# A nanobody against plasmid maintenance system killer

The target is a bacterial plasmid maintenance system killer protein.

Target sequence: MHIGTFRHRGLKRLYEDDDGSLLPAGSVRKLKAILAALQFADNLSQVQTVPGWKLHPLRGGRKGQYSITVTGNWRVTFTFKGNVVTDLNFEDYH

Starting nanobody, numbered sequentially: QVQLVESGGGLVQPGRSLRLSCAASGYNIRLYYTAWYRQAPGKQRELVASIILAAIKNYADSVKGRFTISRDNGKNTVYLQMNSLKPEDTAVYYCNVNKGDYWGQGTQVTVSS

Predicted complex (target, then binder):
């Protein structure tokens, strides 16, 4: 798999520069692990094996997107097509 | 430049164990992904095990239950614990970091009576 695009500037900075300053300090370690998994895993099935991440597809108007739990209501979301991760976002889920 | 040093190989009897080490060094090296590969004479290099940070581990079917990949926190070192070794495990073992194109000399594992 590989990472193509970001919606979230703080995630992009963490990925490109190893700089978590635009992210909650308590989440930076887990966000690094999620980014490494999305970059280096062979497929989403390997990512799905991580307990507590609750990787799952989204429905309705968000069909084609996936969600990974970070903490509380906060999620990493992304589009996945052709083994490419796009539109990576870090958002509060309601 | 990334430098990779594999170690821990040797000649052992079937059923015995070995522990391989992959030590990575170089400018600004971070071990996000490490994989062990092996290559027997006349065969293509094949993936044996991989680890993403300390979270996601994957194994070839031929080694599941016998081999364990692990990472040392605080060191740039990844290990392959190889238990219940078989003659079919005989190969040169290589490590690879971050799916780069850097390959060391490898470490020879020979399993024979």
């Amino acid at each position: 798999m590989h990472i193509g695009t970001f919606r979230h500037r703080g995630l992009k900075r963490l990925y490109e520069d190893d700089d978590g300053s635009l992210l909650p300090a308590g989440s930076v370690r887990k966000l690094k692990a999620i980014l490494a998994a999305l970059q280096f895993a062979d497929n989403l099935s390997q990512v799905q094996t991580v307990p507590g991440w609750k990787l799952h597809p989204l429905r309705g108007g968000r069909k084609g997107q996936y969600s990974i739990t970070v903490t509380g209501n906060w999620r990493v979301t992304f589009t996945f097509k052709g083994n490419v991760v796009t539109d990576l976002n870090f958002e509060d889920y309601h | 430049q990334v430098q990779l040093v594999e170690s821990g190989g040797g000649l052992v009897q079937p059923g015995r164990s070995l522990r391989l080490s992959c030590a990575a060094s170089g400018y600004n090296i971070r071990l996000y992904y490490t994989a062990w590969y092996r290559q027997a004479p006349g065969k293509q290099r094949e993936l044996v095990a991989s680890i993403i940070l300390a979270a996601i581990k994957n194994y070839a079917d031929s080694v599941k239950g016998r081999f364990t990949i692990s990472r040392d926190n605080g060191k740039n070192t990844v290990y392959l614990q190889m238990n219940s070794l078989k003659p079919e495990d005989t190969a040169v073992y290589y490590c690879n970091v971050n799916k780069g194109d850097y390959w060391g000399q490898g470490t020879q594992v020979t399993v024979s009576s």

Every structure and outcome here is a computed prediction, not a laboratory measurement.

## Around the target's Phe40 and helical alanines

Round 1 makes Y33Q, I52F and N98R, and the predicted hold on the target is far looser. In the starting binder, Tyr33, Ile52 and Asn98 all meet target Phe40, with Ile52 also covering Ala36, Ala37 and Ala41. The variant has no reliable pose, so the damage cannot be traced to one mutation.

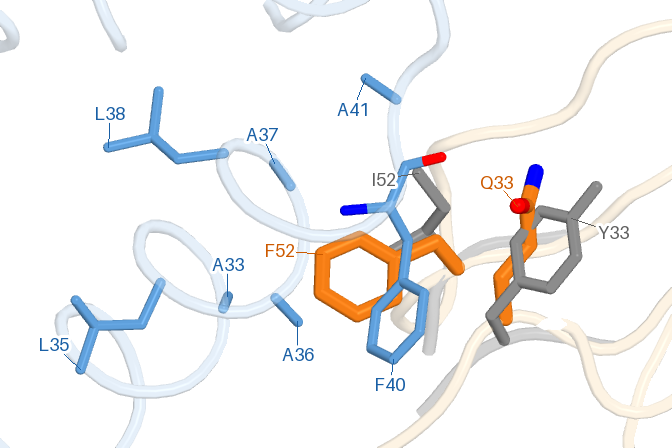
I52F and Y33Q overlaid on the earlier pose near target Ala36, Ala37 and Phe40, with old side chains gray, new ones orange and target residues blue. Here and below, any dashes link polar atoms that lie close in one sampled model; the discussion ignores those that don't recur across predictions.

Round 2 tests I52S and N58S, and the computed call on binding is strongly unfavorable. Again the complex is unsettled. Binder Asn58 only grazes target Gln46, so the likelier cause is the small, polar serine leaving Ile52's hydrophobic patch uncovered.

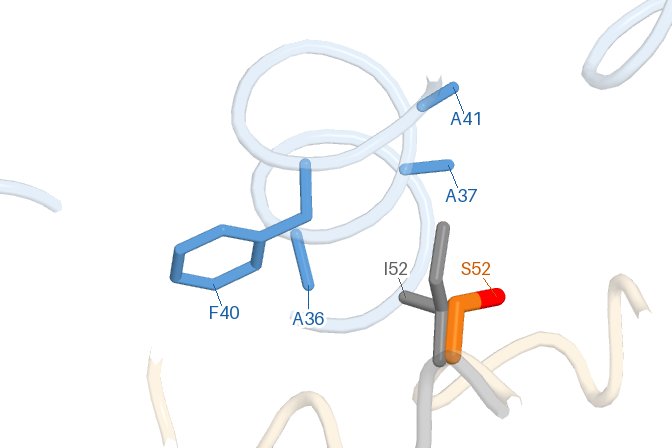
I52S beside target Ala36, Ala37, Phe40 and Ala41.

In round 3, the L53R, I56L, N58Y variant is predicted to bind much worse than the running best. Binder Leu53 normally lies against target Ala33 and Ala36, and Ile56 against Ala37, Gln46 and Val50. Alanines offer arginine no charge partner, though without a dependable pose that explanation is tentative.

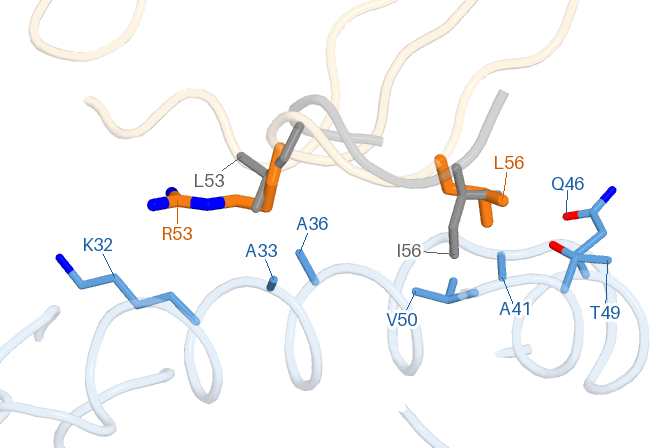
I56L and L53R near target Ala33, Ala36, Gln46 and Val50.

Round 4 brings R30S, Y32D and K99G, and the modelled grip is much weaker, with no clear placement. These remove the side chain of binder Arg30, which forms a salt bridge with target Asp18, and the ring of Tyr32, which rests on Ala36 and Phe40. Also gone is the side chain of Lys99, a residue that lies along Phe40 and hydrogen-bonds to its backbone.

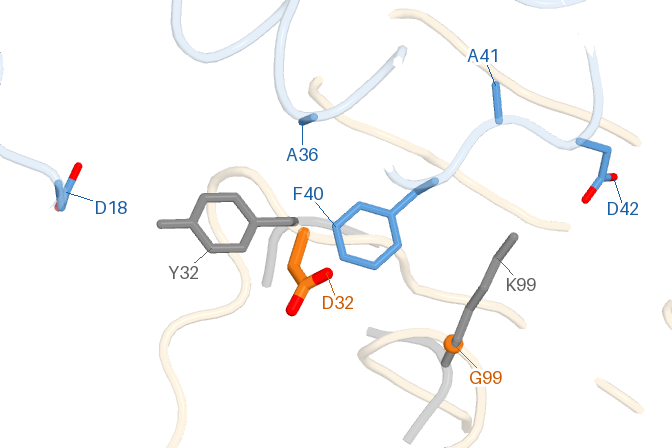
Y32D and K99G overlaid on the earlier pose near target Ala36, Phe40 and Asp42.

Round 5 tries L53W, I56L and K99R, and the prediction is unfavorable. Binder Arg99 keeps the backbone hydrogen bond and gains a salt bridge to target Asp42. But Trp53 trades target Ala36 for Lys32, Leu56 retains only Val50, and Ile52 loses Ala37. The new charge pair apparently cannot repay the poorer fit along the helix. The starting design remains the running best.

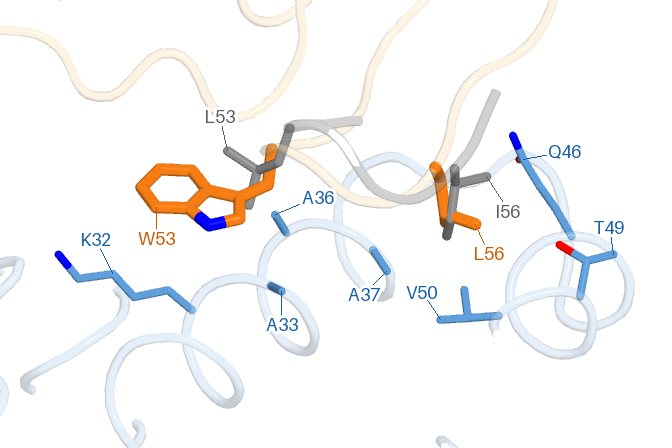
I56L and L53W near target Lys32, Ala33, Ala37 and Val50.

## CDR1 and the flanks of the patch

In round 6, the N28P, Y32L, G100K variant looks like a better binder in the prediction, and it becomes the running best. Binder Leu32 keeps Tyr32's contact with target Phe40 but not that with Ala36, while positions 28 and 100 have no consistent contact before or after. The contacts at these positions do not explain the gain. Proline might stiffen CDR1, but no mutation is isolated.

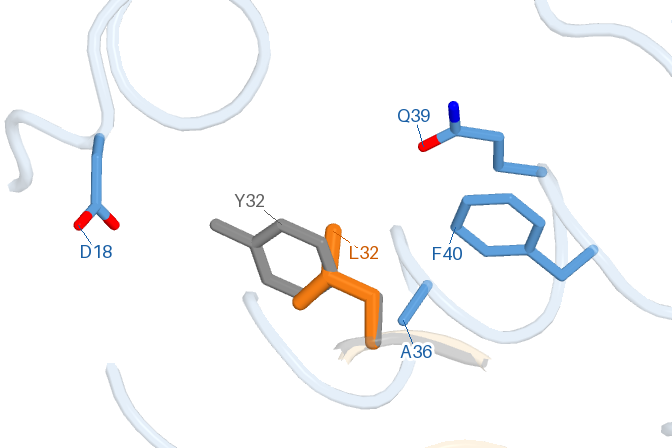
Y32L beside target Ala36, Gln39 and Phe40.

Round 7 makes L32F and A55S, and the predicted hold is far looser, without a trustworthy pose. Binder Leu32 had been against target Phe40, and Ala55 just brushing Val50. The starting tyrosine shows that a ring can fit at 32, so bulk alone is a poor explanation; serine may also suit the nonpolar Val50 badly.

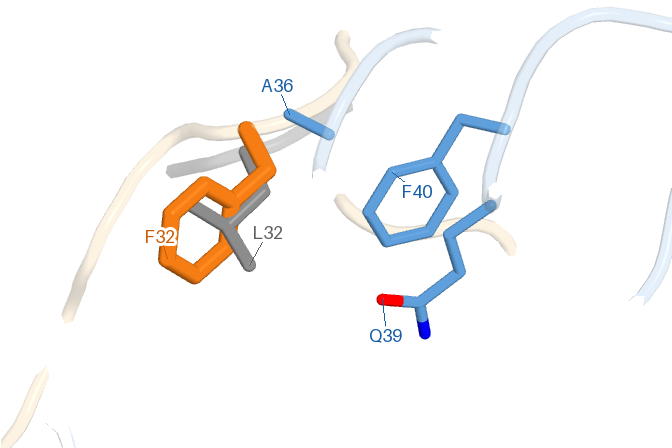
L32F beside target Ala36, Gln39 and Phe40.

For round 8's I56R and K99Q, the computed call is strongly unfavorable, and the binder's position becomes uncertain. In the running best, Lys99 also forms a salt bridge with target Asp42, which neutral glutamine cannot do. Arginine meanwhile puts a charge where Ile56 covered target Ala37 and Val50. Either could be costly.

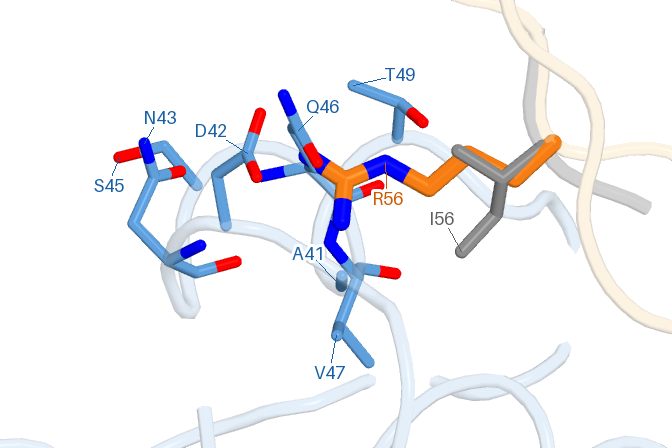
I56R overlaid on the earlier pose near target Asp42, Gln46 and Thr49.

Round 9's R30G, Y33R variant is predicted to bind worse than the running best. Binder Gly30 loses the salt bridge to target Asp18, while Arg33 still touches Phe40. The binder seems to shift: its Leu31 gains target Lys32 and Ala36, its Leu53 swaps Ala36 for Trp53, and its Ile52 leaves Ala36 and Ala37. As in round 5, new contacts do not appear to compensate for disturbing Ile52.

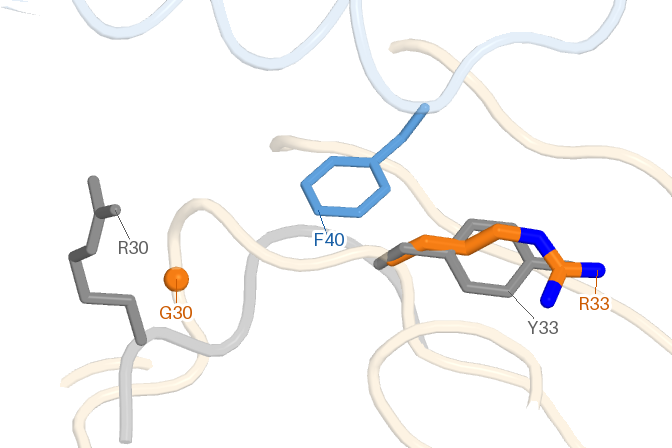
R30G and Y33R near target Phe40, with the old binder overlaid on the new pose.

Round 10 introduces P28T and L32D, and the modelled grip weakens. Binder position 28 stays out of steady contact, while Asp32 touches both target Ala36 and Phe40. A carboxylate against nonpolar groups probably sheds water without gaining a partner, although losing the proline may matter too.

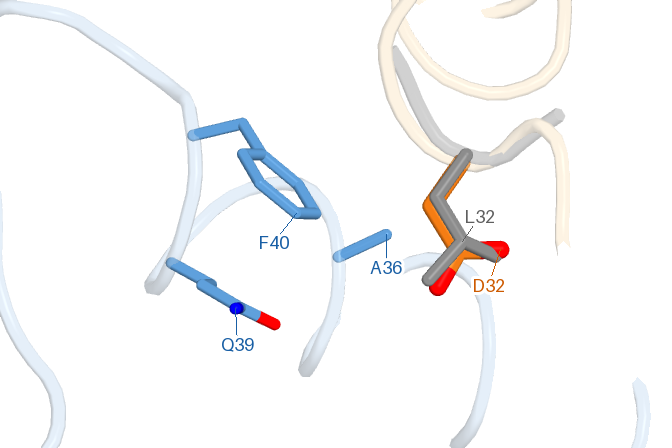
L32D beside target Ala36, Gln39 and Phe40.

Round 11 combines L32D, I52L and I56W, and the prediction is strongly unfavorable, with no settled complex. Besides placing that charge by target Phe40, it reshapes both binder isoleucines that cover Ala37. Leucine branches differently and tryptophan is much larger, so hydrophobicity alone may not be enough here.

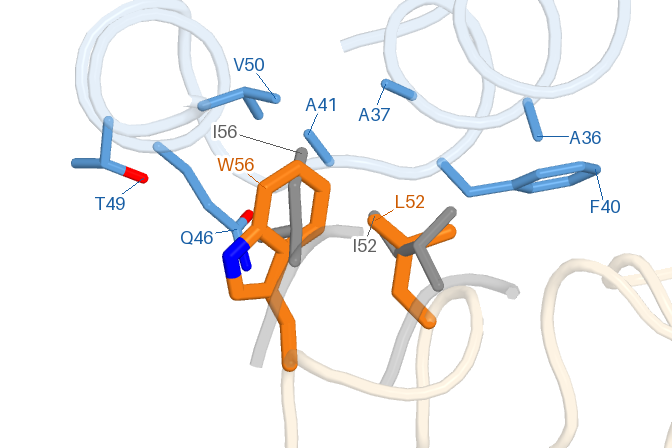
I52L and I56W near target Ala37, Phe40, Gln46 and Val50.

## CDR2 and the rim of the site

In round 12, the A55L, N98D variant is expected to bind better than the running best, and both mutations are kept. Where binder Ala55 only skimmed target Val50, Leu55 rests against Val50 and Trp53. Asp98 has a fainter contact with Phe40 than Asn98 had, and Lys99 loses its salt bridge to Asp42. The wider hydrophobic coverage is the plausible gain, though leucine is not tested alone.

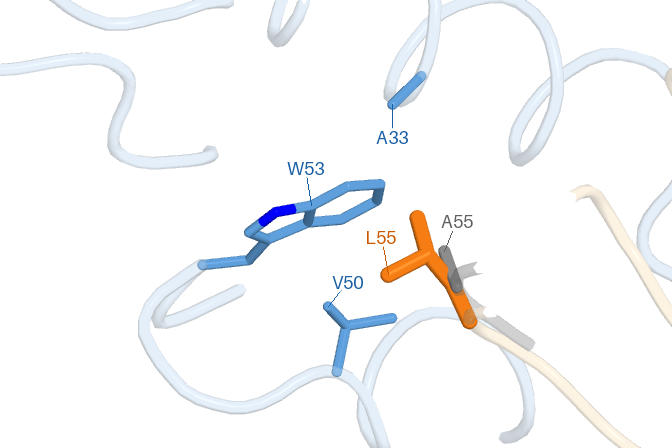
A55L near target Ala33, Val50 and Trp53.

Round 13 makes L32F and L53P, and the predicted hold is far looser, with the pose unresolved. Proline takes away binder Leu53's reach to target Ala33 and Ala36 and may distort CDR2. Phenylalanine at 32, beside target Phe40, fares as it did in round 7, but again has company.

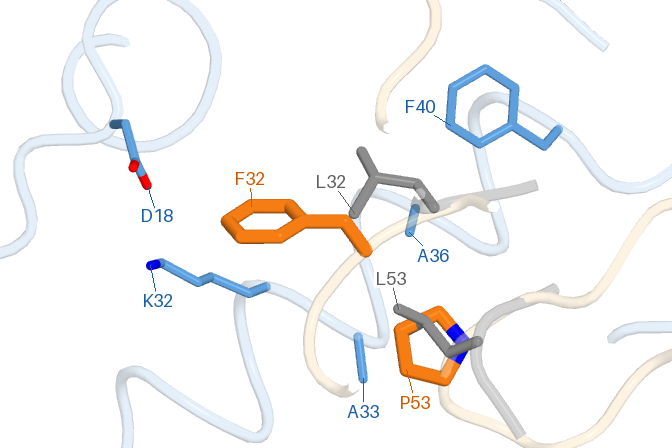
L53P and L32F near target Ala33, Ala36 and Phe40.

Round 14 tests I29G, T34M and A54E, and the computed call is favorable, so all three are carried forward. None of these binder positions steadily touches the target before or after. Elsewhere, binder Asn58 settles against target Gln46, and Lys99 recovers its salt bridge to Asp42. The effect looks indirect, perhaps through how the loops sit.

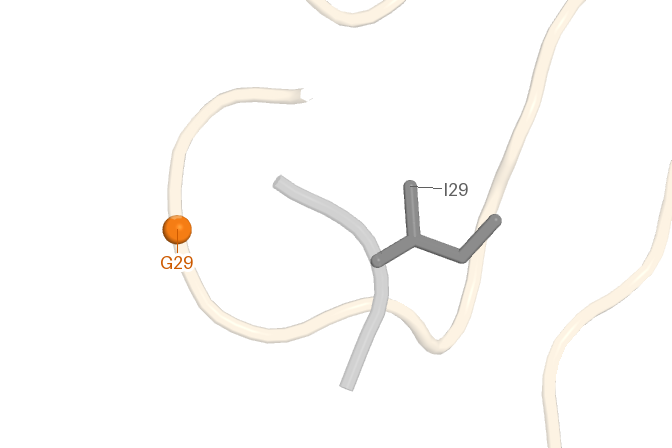
I29G with the old binder overlaid on the new pose, and no target residue close enough to draw.

## Back along the target's helix

Round 15's L32W, Y33I, I52F variant is predicted to bind much worse than the running best, and it has no convincing pose. All three original binder residues meet target Phe40, and Leu32 by now touches Ala36 as well. The two incoming rings may crowd the helix just as Tyr33's ring is withdrawn.

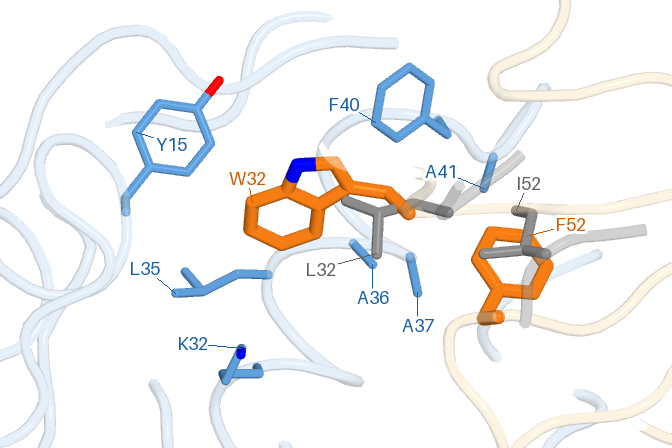
I52F and L32W near target Ala36, Ala37 and Phe40.

Round 16 brings Y33F, I52V and L53E, and the modelled grip is much weaker. Binder Phe33 preserves the contact with target Phe40, but the shorter Val52 loses Ala37 and Ala41, and Glu53 scarcely reaches Ala33 and Ala36. Thinner hydrophobic coverage of the alanines is the likely cost.

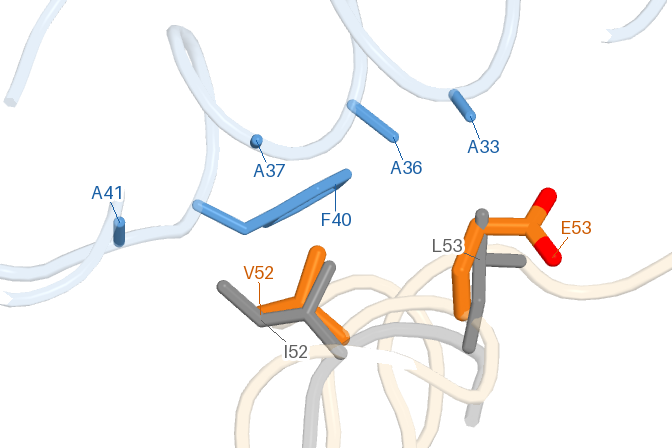
I52V and L53E near target Ala33, Ala36, Ala37 and Ala41.

For round 17's I52F, L53V and D98R, the prediction is strongly unfavorable, with no dependable placement. Over the target's alanines, binder position 52 grows and 53 shrinks, while 98, now back against Phe40, becomes long and positive. Any of these could spoil the fit.

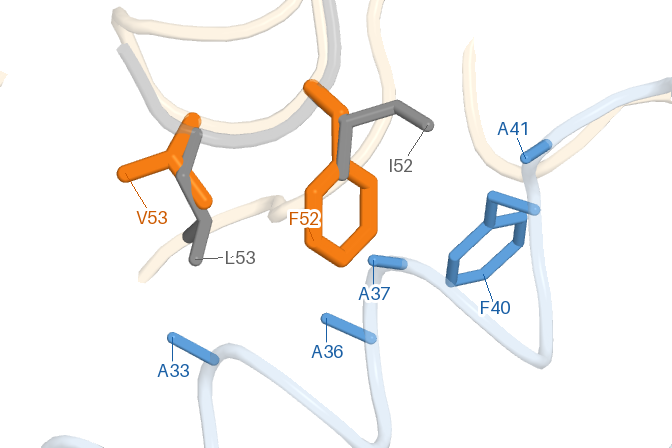
I52F and L53V overlaid on the earlier pose near target Ala33, Ala36 and Phe40.

In round 18, the I52M, D98Y variant looks like a much poorer binder in the prediction, again without a clear pose. Flexible methionine may not reproduce binder Ile52's compact fit over target Ala36, Ala37, Phe40 and Ala41, and tyrosine may be too large for Asp98's place beside Phe40.

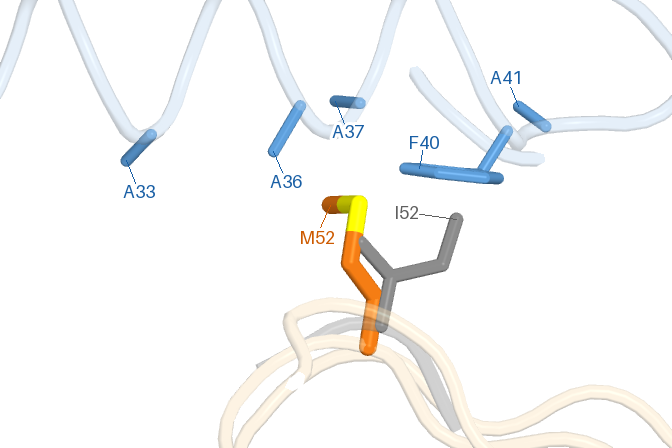
I52M overlaid on the earlier pose near target Ala36, Ala37, Phe40 and Ala41.

## What the target wants

The overall best is the round 14 design, carrying N28P, I29G, Y32L, T34M, A54E, A55L, N98D and G100K. It is predicted to bind far better than the start, with a confidently modelled interface.

Final nanobody: QVQLVESGGGLVQPGRSLRLSCAASGYPGRLLYMAWYRQAPGKQRELVASIILELIKNYADSVKGRFTISRDNGKNTVYLQMNSLKPEDTAVYYCNVDKKDYWGQGTQVTVSS

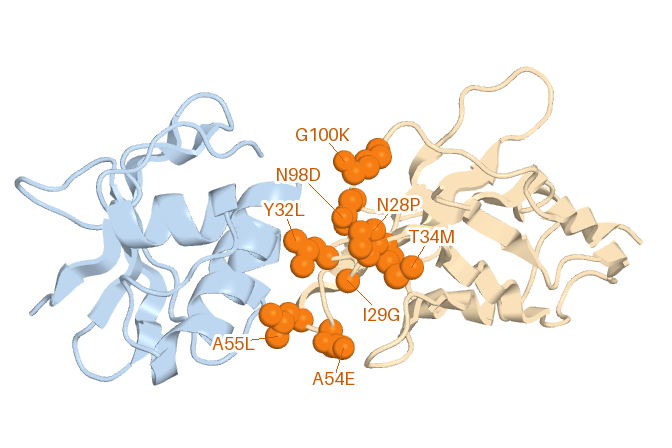
The final complex, with the target pale blue, the binder pale orange and side chains that differ from the start as orange spheres.

The predictions favor close-fitting aliphatic side chains over the target's Ala33, Ala36, Ala37 and Ala41, supplied by binder Ile52, Leu53 and Ile56. Every variant that replaces one of these fares worse, although always alongside other mutations. Binder Leu55 extends that hydrophobic surface to target Trp53.

Around target Phe40, they favor leucine at binder position 32, tyrosine at 33 and a small side chain such as aspartate at 98. Polar pairing belongs at the rim, where binder Lys99 engages the Phe40 backbone and Asp42, and Asn58 hydrogen-bonds to Gln46. Binder Arg30 is retained, but its early salt bridge to target Asp18 is not part of the final interface.

The modelled results argue against charges at binder positions 32, 53 and 56, bulky residues at 98, and any reshaping of Ile52. They point instead to preserving that core while varying its edges and the loop positions behind it.